# Nanobody mutations against ribosomal protein uS5

The target is the eukaryotic small ribosomal subunit protein uS5.

Target sequence: MAERGGFGRGRGGAGGRGRRGPRRGGKKEEDKEWVPVTKLGRLVKDGKIKSMEEIYLFSLPVKEFQIIDLFLPALKDEVMKIMPVQKQTSAGQRTRFKAFVAVGDFDGHVGLGIKCAKEVATAIRGAIISAKLSIVPVRRGYWGSHIAEPHTVPCKVSGKSGSVMCRLIPAPRGTGIVAAPASKRMLQMAGIQDCYTQSKGCTATQGNFLKATMAALAKTYQFQSPDLWNVIAPGLTPYDEHSSWLAIAAKKAANY

Starting nanobody, numbered sequentially: QVQLVESGGGLVQTGGSLRLSCAASGRTSGIKAMGWFRQAPGKEREFVSSIIWSVGEPFYANSVKGRFTISRDNAKNTVYLQMNSLKAEDTAVYYCAAAGSLLYIDSPPGGYIYWGQGTQVTVSS

The predicted pose of the binder on its target:
Amino acid sequence: MAERGGFGRGRGGAGGRGRRGPRRGGKKEEDKEWVPVTKLGRLVKDGKIKSMEEIYLFSLPVKEFQIIDLFLPALKDEVMKIMPVQKQTSAGQRTRFKAFVAVGDFDGHVGLGIKCAKEVATAIRGAIISAKLSIVPVRRGYWGSHIAEPHTVPCKVSGKSGSVMCRLIPAPRGTGIVAAPASKRMLQMAGIQDCYTQSKGCTATQGNFLKATMAALAKTYQFQSPDLWNVIAPGLTPYDEHSSWLAIAAKKAANY
Amino acid sequence: QVQLVESGGGLVQTGGSLRLSCAASGRTSGIKAMGWFRQAPGKEREFVSSIIWSVGEPFYANSVKGRFTISRDNAKNTVYLQMNSLKAEDTAVYYCAAAGSLLYIDSPPGGYIYWGQGTQVTVSS
């Protein structure tokens, strides 16, 4: 009786049924086993795809955020902004909430998610999921000497959203990130240590400013380099390579 | 790696007020929300209130809306719960908790992985 009388633990729940046992406290979603609903999810869960690089190499669409969580367990979320918005309805105005969330591992992966919902908590959860599904790799480089780890953007890159443009410029070690607070935080979450920025357009439109920064970061891998040239000779896509296994897995999922 | 210490509990008359404090120490940079839960004798632990660390957005259980106010001091890594118009039903052990992710912010206690030892609040008539 007193052995585990603590919160969220207990022998009475050993059956492990339904949604979850209350004895686990705070682990509601983590108690549920992920059941993939896409080909990519099934391949990832079975271990047939081993890295985010394989997904990027074949440009496979990621539609289940659990794929991201499996490969990038160090991601951290951060609410960037919550703004009330008014929605005109036949019954009058209704307040909804728009949440902007960034996710990043501070080491080469960053995402931005935006969600509008009736409740703030719902908007935040949706924005986190959206941010994870938008994760892009961020390539880092050097301003000068190729010593220690890459620390800045590899070249000048620009991103645009609406009338807002954000340009990222390589900077020497020790410069830090010279940017508006929201862009600075996003660059930090991407793993950029040193960077100059330039912007044009209405920077008071913070949503477009974040999107422009995200677009610029995504372009760091669009620049071709010698190391990318050596990777561009892939074999069969994972879907083709495992096509017979996928057919069997799809039949099992359809049967429950 | 994160320690949470509550204070401010005690005995108070119906209609009175108390202010709870919870200070976080250790590796606090990963805290995304802090909040309060309570457990009355013979009942399950229930959500009371929480606040998002980066933007200060508060959340309240329906049973405490209008009576309780949550706030935070980022410089001191401390969250406060001002409890006004206390009722006998508010008698419980109050626990401070911290979340490392906001993914489950709409379904507490999801995401709350650090917990304090609790402080007793007793409301007498």
């Amino acid at each position: 009786m007193a052995e585990r009388g603590g919160f969220g633990r207990g022998r009475g729940g050993a059956g492990g049924r339904g949604r979850r046992g209350p004895r686990r406290g705070g682990k509601k979603e983590e108690d549920k086993e992920w059941v993939p609903v896409t080909k990519l999810g099934r391949l990832v869960k079975d271990g047939k795809i081993k890295s985010m690089e394989e997904i990027y190499l074949f440009s496979l669409p990621v539609k289940e955020f659990q794929i991201i969580d499996l490969f990038l367990p160090a991601l951290k979320d951060e609410v960037m902004k919550i703004m009330p918005v008014q929605k005109q309805t036949s019954a009058g105005q209704r307040t909804r909430f728009k949440a902007f969330v960034a996710v990043g591992d501070f080491d080469g992966h960053v995402g931005l998610g935006i969600k509008c919902a009736k409740e703030v908590a719902t908007a935040i959860r949706g924005a986190i999921i959206s941010a994870k599904l938008s994760i892009v790799p961020v390539r880092r480089g050097y301003w000068g000497s190729h010593i220690a780890e890459p620390h800045t953007v590899p070249c000048k890159v620009s991103g645009k959203s609406g009338s807002v443009m954000c340009r990222l410029i390589p900077a020497p070690r020790g410069t830090g990130i010279v940017a508006a607070p929201a862009s600075k935080r996003m660059l930090q979450m991407a793993g950029i240590q040193d960077c100059y920025t330039q912007s044009k357009g209405c920077t008071a439109t913070q949503g477009n400013f974040l999107k422009a920064t995200m677009a610029a970061l995504a372009k760091t891998y669009q620049f071709q380099s010698p190391d990318l040239w050596n990777v561009i000779a892939p074999g069969l896509t994972p879907y083709d390579e495992h096509s017979s296994w996928l057919a069997i897995a799809a039949k099992k999922a359809a049967n429950y | 790696q994160v320690q949470l210490v509550e204070s401010g509990g005690g005995l108070v008359q119906t209609g009175g007020s108390l202010r709870l404090s919870c200070a976080a120490s250790g590796r606090t940079s990963g805290i995304k929300a802090m909040g309060w839960f309570r457990q009355a004798p013979g009942k399950e632990r229930e959500f009371v209130s929480s606040i998002i660390w980066s933007v200060g957005e508060p959340f309240y259980a329906n049973s405490v809306k209008g009576r309780f106010t949550i706030s935070r001091d980022n410089a001191k890594n401390t969250v406060y719960l001002q409890m006004n118009s206390l009722k006998a039903e508010d008698t419980a052990v109050y626990y401070c908790a911290a979340a490392g992710s906001l993914l489950y912010i709409d379904s507490p206690p999801g995401g709350y992985i650090y917990w304090g030892q609790g402080t007793q609040v007793t409301v007498s008539s």

Every structure here is computed, and each effect on binding comes from an interface score rather than an experiment.

## Leu102→Arg

Problem: How does the nanobody's CDR3 loop respond to Leu102→Arg?

Solution: The modelled interface deteriorates sharply. Leu102 rests against target Ile124 and hydrogen-bonds through its backbone to target Asp77, whereas the mutant has no reliable placement. A long, charged side chain may fit poorly here, even beside an acidic residue.

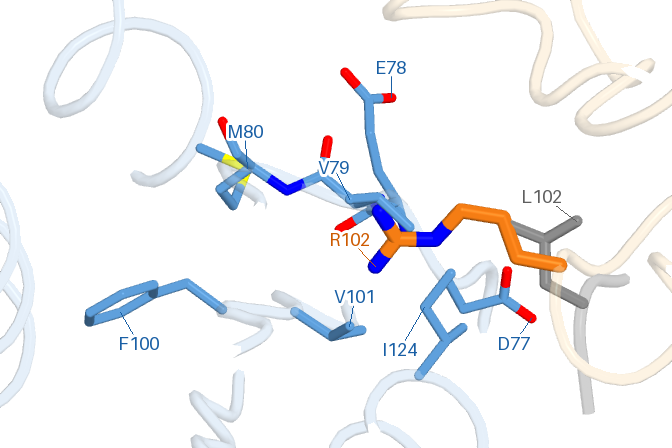
Leu102→Arg overlaid on the parent's pose near target Asp77, Val79 and Ile124, with the old side chain gray, the new one orange and target residues blue. Dashes in these pictures mark polar contacts in a single prediction; only those that persist from model to model count as bonds in the text.

## Gly100→Arg

Problem: What does Gly100→Arg do in CDR3?

Solution: This mutant is far inferior by the score. Gly100 has no consistent target contact, yet replacing it leaves the binding mode uncertain. Perhaps the loop needs glycine's small size or backbone freedom.

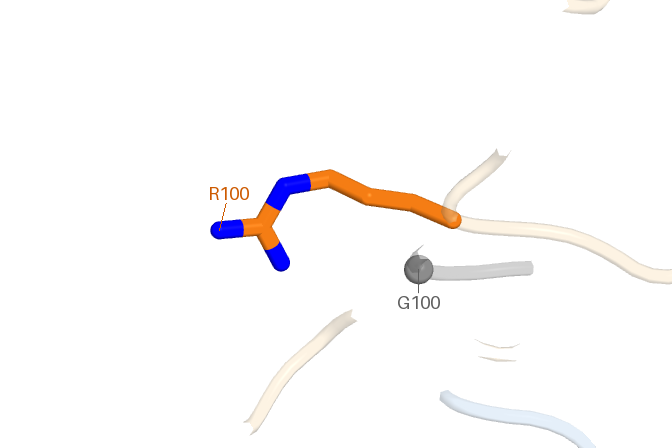
Gly100→Arg, with no target residue close enough to draw.

## Pro108→Tyr

Problem: What follows from Pro108→Tyr, further along CDR3?

Solution: The modelled interface deteriorates greatly. Pro108 makes no lasting contact in the starting pose, and the tyrosine mutant cannot be positioned with confidence. Lost contacts do not explain this, though the bulky ring might disturb the loop.

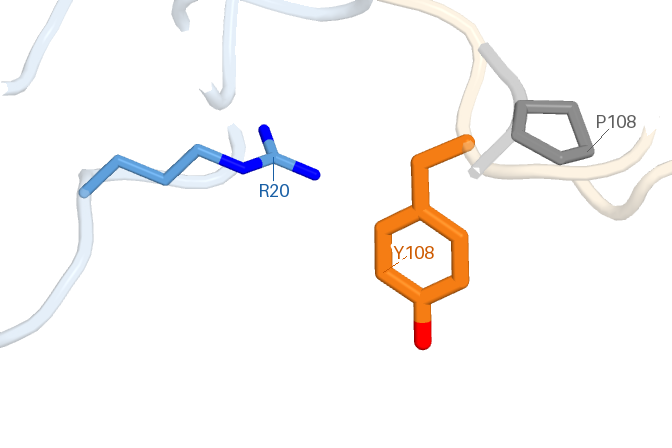
Pro108→Tyr overlaid on the parent's pose, with target Arg20.

## Val55→Ile + Leu102→Ser

Problem: How does Val55→Ile in CDR2 fare together with Leu102→Ser?

Solution: The modelled interface improves, and this mutant becomes the parent sequence. In a different pose, Ile55 keeps valine's contact with target Val79 and also reaches Ile82. Ser102 gives up leucine's packing on target Ile124, but retains the backbone hydrogen bond to Asp77 and adds another through its side chain.

A small hydroxyl group suits a carboxylate partner, and a longer aliphatic group suits a hydrophobic strand. This mutant alone cannot apportion the credit.

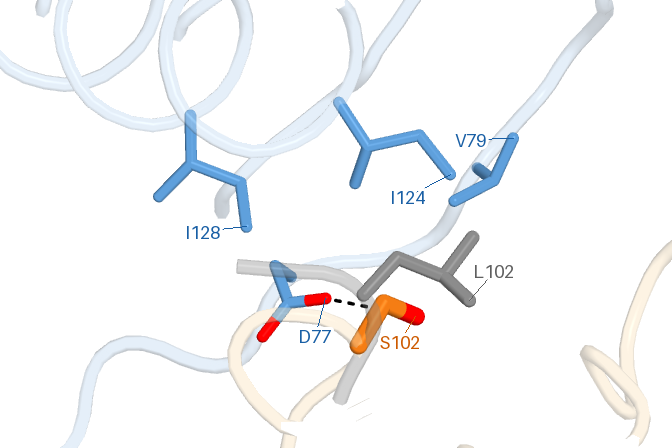
Leu102→Ser with target Asp77, Val79, Ile124 and Ile128.

## Pro108→Gly

Problem: What happens with Pro108→Gly in CDR3?

Solution: The mutant is superior by the score and is carried forward. Pro108 touches target Gly12 in the current parent, while Gly108 has no regular partner and the pose shifts. Since a contact is lost, the benefit may come from freeing the backbone of proline's ring.

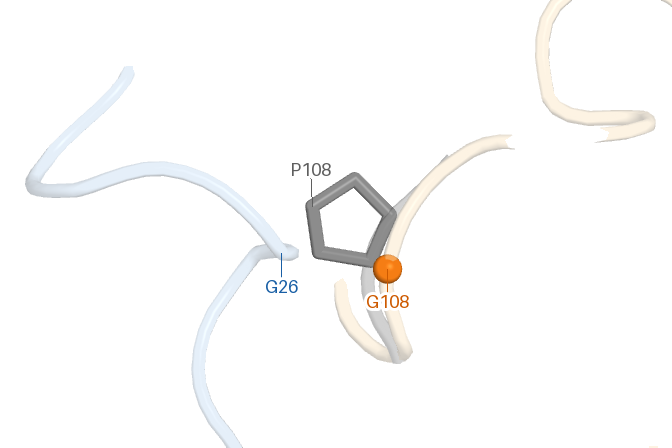
Pro108→Gly near target Gly26, with the parent overlaid on the mutant's pose.

## Leu103→Phe + Asp106→Gln

Problem: What is the effect of Leu103→Phe + Asp106→Gln, both in CDR3?

Solution: The modelled interface deteriorates severely. In the parent, Leu103 lies against Arg125 and Ile128 of a target helix, while Asp106 contacts Ala121 and forms a salt bridge with Arg125. The mutant yields no dependable pose. Altering two partners of Arg125 at once may be too disruptive, but neither mutation can be blamed individually.

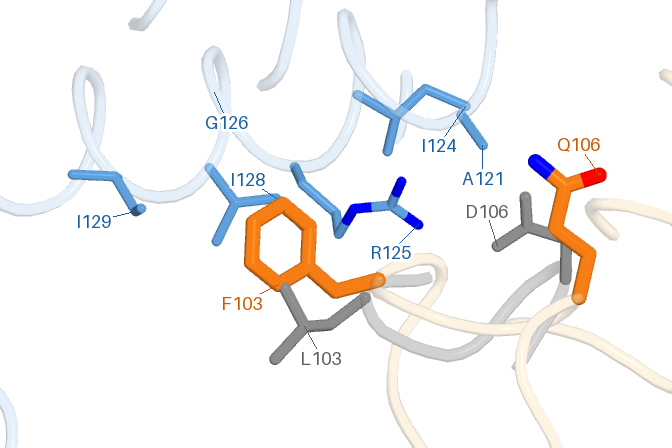
Leu103→Phe + Asp106→Gln overlaid on the parent's pose, with target Ala121, Arg125 and Ile128.

## Glu57→Asp + Ile113→Gly

Problem: How does Glu57→Asp in CDR2 combine with Ile113→Gly in CDR3?

Solution: By the score, the pair is greatly inferior. Glu57 only grazes target Val120 and Ile113 has no persistent target contact, so direct contacts hardly explain the mutant's uncertain placement. One possibility is that removing isoleucine's side chain leaves CDR3 less well supported.

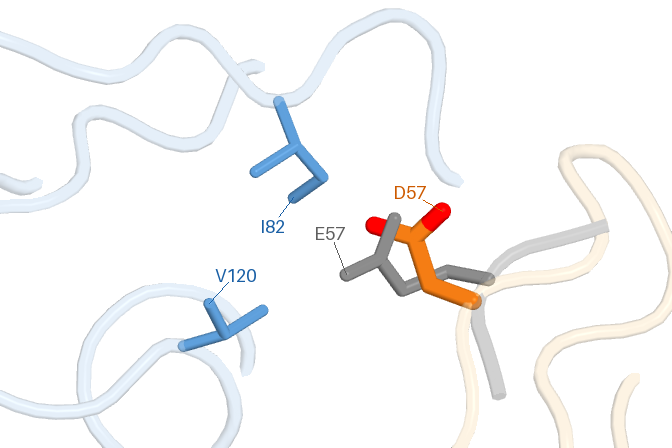
Glu57→Asp with target Ile82 and Val120.

## Gly108→His + Gly110→Ala

Problem: What comes of the CDR3 pair Gly108→His + Gly110→Ala?

Solution: The modelled interface deteriorates. The pose shifts, although neither position engages the target consistently before or after. Replacing two glycines may restrict a useful loop shape, so the parent keeps both.

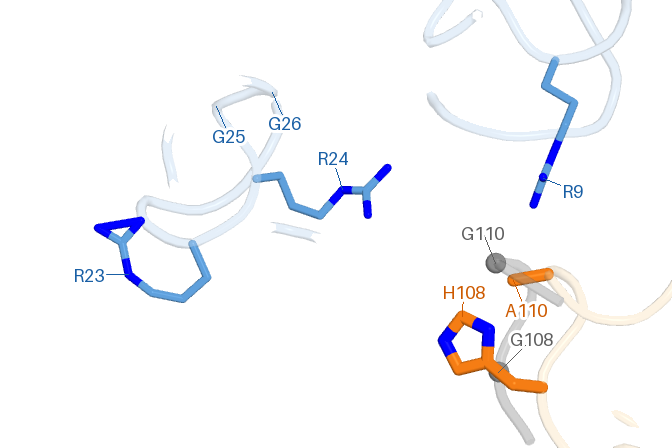
Gly108→His + Gly110→Ala with target Arg9, Arg23 and Arg24.

## Asp106→Glu

Problem: Does lengthening a CDR3 acid through Asp106→Glu matter?

Solution: The mutant is inferior by the score. Glu106 still touches target Ala121, but the pose shifts and the salt bridge to Arg125 disappears. With the charge unchanged, the extra methylene plausibly puts the carboxylate in a less favorable place.

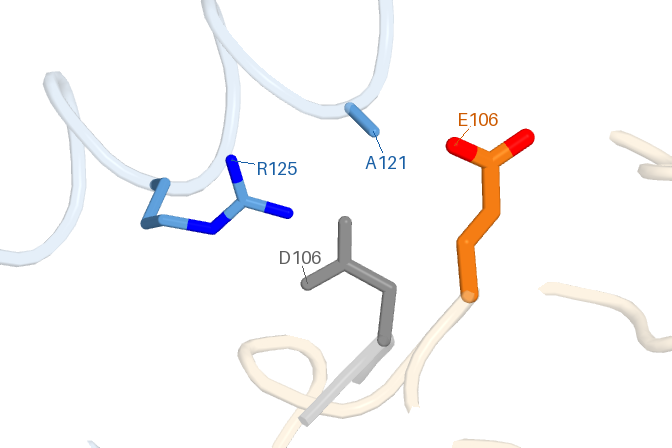
Asp106→Glu with target Ala121 and Arg125.

## Leu103→Tyr

Problem: How does the interface respond to Leu103→Tyr in CDR3?

Solution: The modelled interface improves, making this the new parent sequence. In a shifted pose, Tyr103 packs against the same target residues as leucine, Arg125 and Ile128. Its ring may cover them more fully, with the hydroxyl suiting arginine's polar surroundings. Ring size alone therefore seems an unlikely explanation for the earlier result with Phe103 and Gln106.

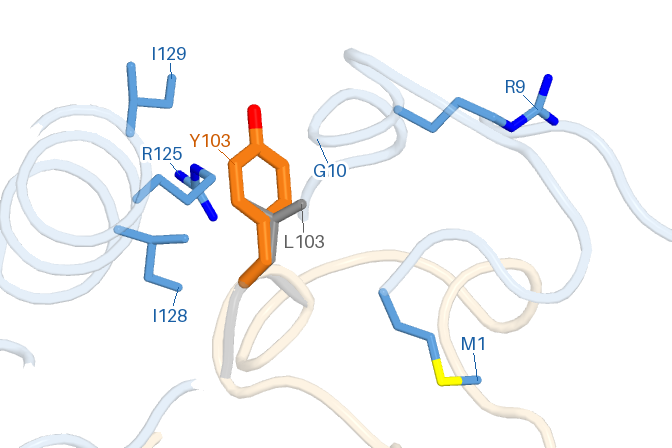
Leu103→Tyr near target Arg125, Ile128 and Ile129, with the parent overlaid on the mutant's pose.

## Tyr104→Met

Problem: What does the neighboring mutation Tyr104→Met do?

Solution: The score is essentially unchanged, and the parent retains Tyr104. Although the pose differs, neither side chain holds a steady target contact, which may explain the tolerance.

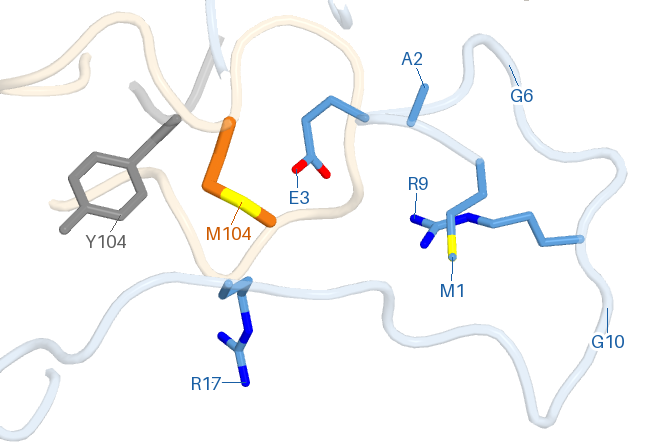
Tyr104→Met with target Met1, Glu3, Arg9 and Arg17.

## Ser107→Tyr

Problem: Where does Ser107→Tyr in CDR3 leave the design?

Solution: The modelled interface holds about level, so Ser107 stays. Serine just brushes target Arg125, whereas tyrosine packs against it in a different pose. Added contact does not necessarily strengthen predicted binding.

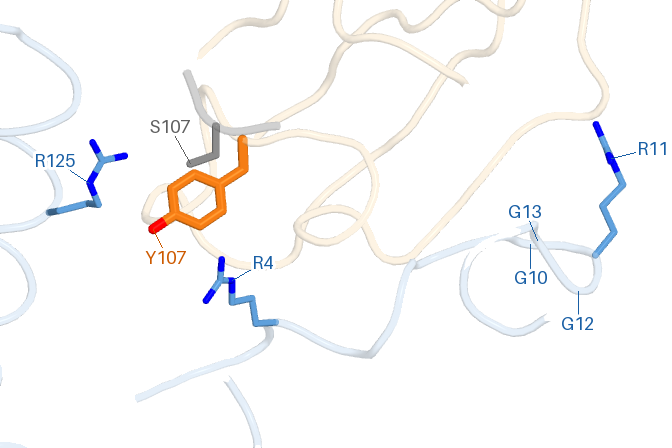
Ser107→Tyr with target Arg4, Arg11 and Arg125.

## Asp106→Gln + Gly110→Ser

Problem: What results from Asp106→Gln + Gly110→Ser in CDR3?

Solution: The mutant scores about the same as its parent and is not adopted. As the pose shifts, Gln106 keeps the contact with target Ala121 but loses the Arg125 salt bridge, and Ser110 loses glycine's faint touch on target Arg23. The salt bridge thus appears dispensable in this background, so its loss may not fully explain the Glu106 result.

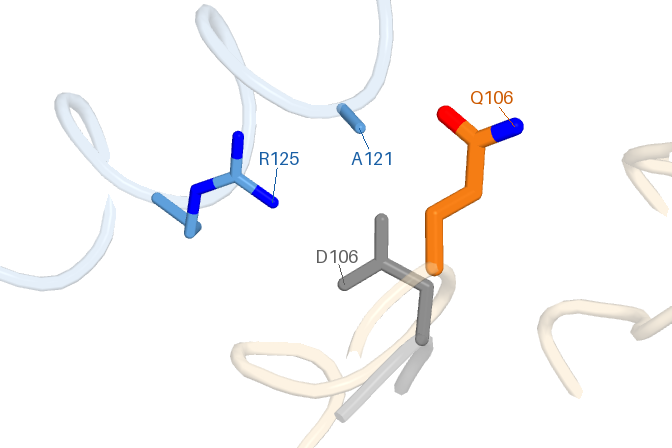
Asp106→Gln with target Ala121 and Arg125.

## Ile55→Val

Problem: What happens when Ile55→Val restores the original CDR2 residue?

Solution: The modelled interface is comparable, and Ile55 remains. Val55 contacts target Val79 but not Ile82, which the nanobody's Glu57 picks up as the pose shifts. This hints that Ser102 drove the earlier paired gain, although the background has since changed.

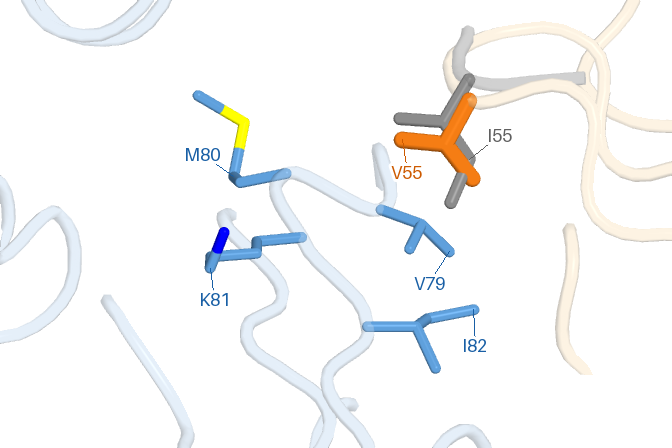
Ile55→Val with target Val79, Met80, Lys81 and Ile82.

## The resulting design

The best design carries Val55→Ile + Leu102→Ser + Leu103→Tyr + Pro108→Gly. It is far superior to the start by the score, and its interface is confidently predicted.

Final sequence: QVQLVESGGGLVQTGGSLRLSCAASGRTSGIKAMGWFRQAPGKEREFVSSIIWSIGEPFYANSVKGRFTISRDNAKNTVYLQMNSLKAEDTAVYYCAAAGSSYYIDSGPGGYIYWGQGTQVTVSS

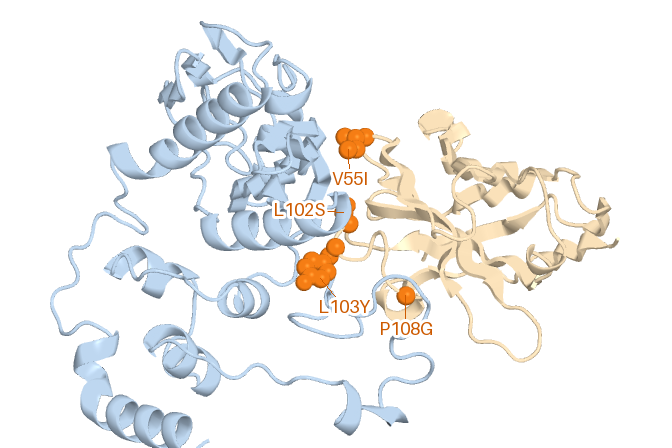
The whole final complex, with the target pale blue, the nanobody pale orange and side chains that differ from the start as orange spheres.

## What this target wants

Along the target's strand, the predictions favor small hydrogen-bonding side chains, Ser101 and Ser102, facing Asp77. The nanobody's Lys32 forms a salt bridge with target Glu78, despite lying near the like-charged Arg185, and Ser54 hydrogen-bonds to the backbone of target Val79. Hydrophobic Ile52 and either isoleucine or valine at 55 cover that valine's side chain.

On the target's helix, the models favor Tyr103 against Arg125 and Ile128, while the nanobody's Phe59 and Ile105 provide nonpolar packing around Ala121. Aspartate is preferred to glutamate at binder position 106, though glutamine is tolerated alongside Tyr103 and Ser110.

Within CDR3, the predictions favor glycine at 100 and 108 and allow some variation at 104 and 107. They argue against arginine at 100 or 102, a bulky ring at 108, and the pairs Phe103 with Gln106 and Asp57 with Gly113.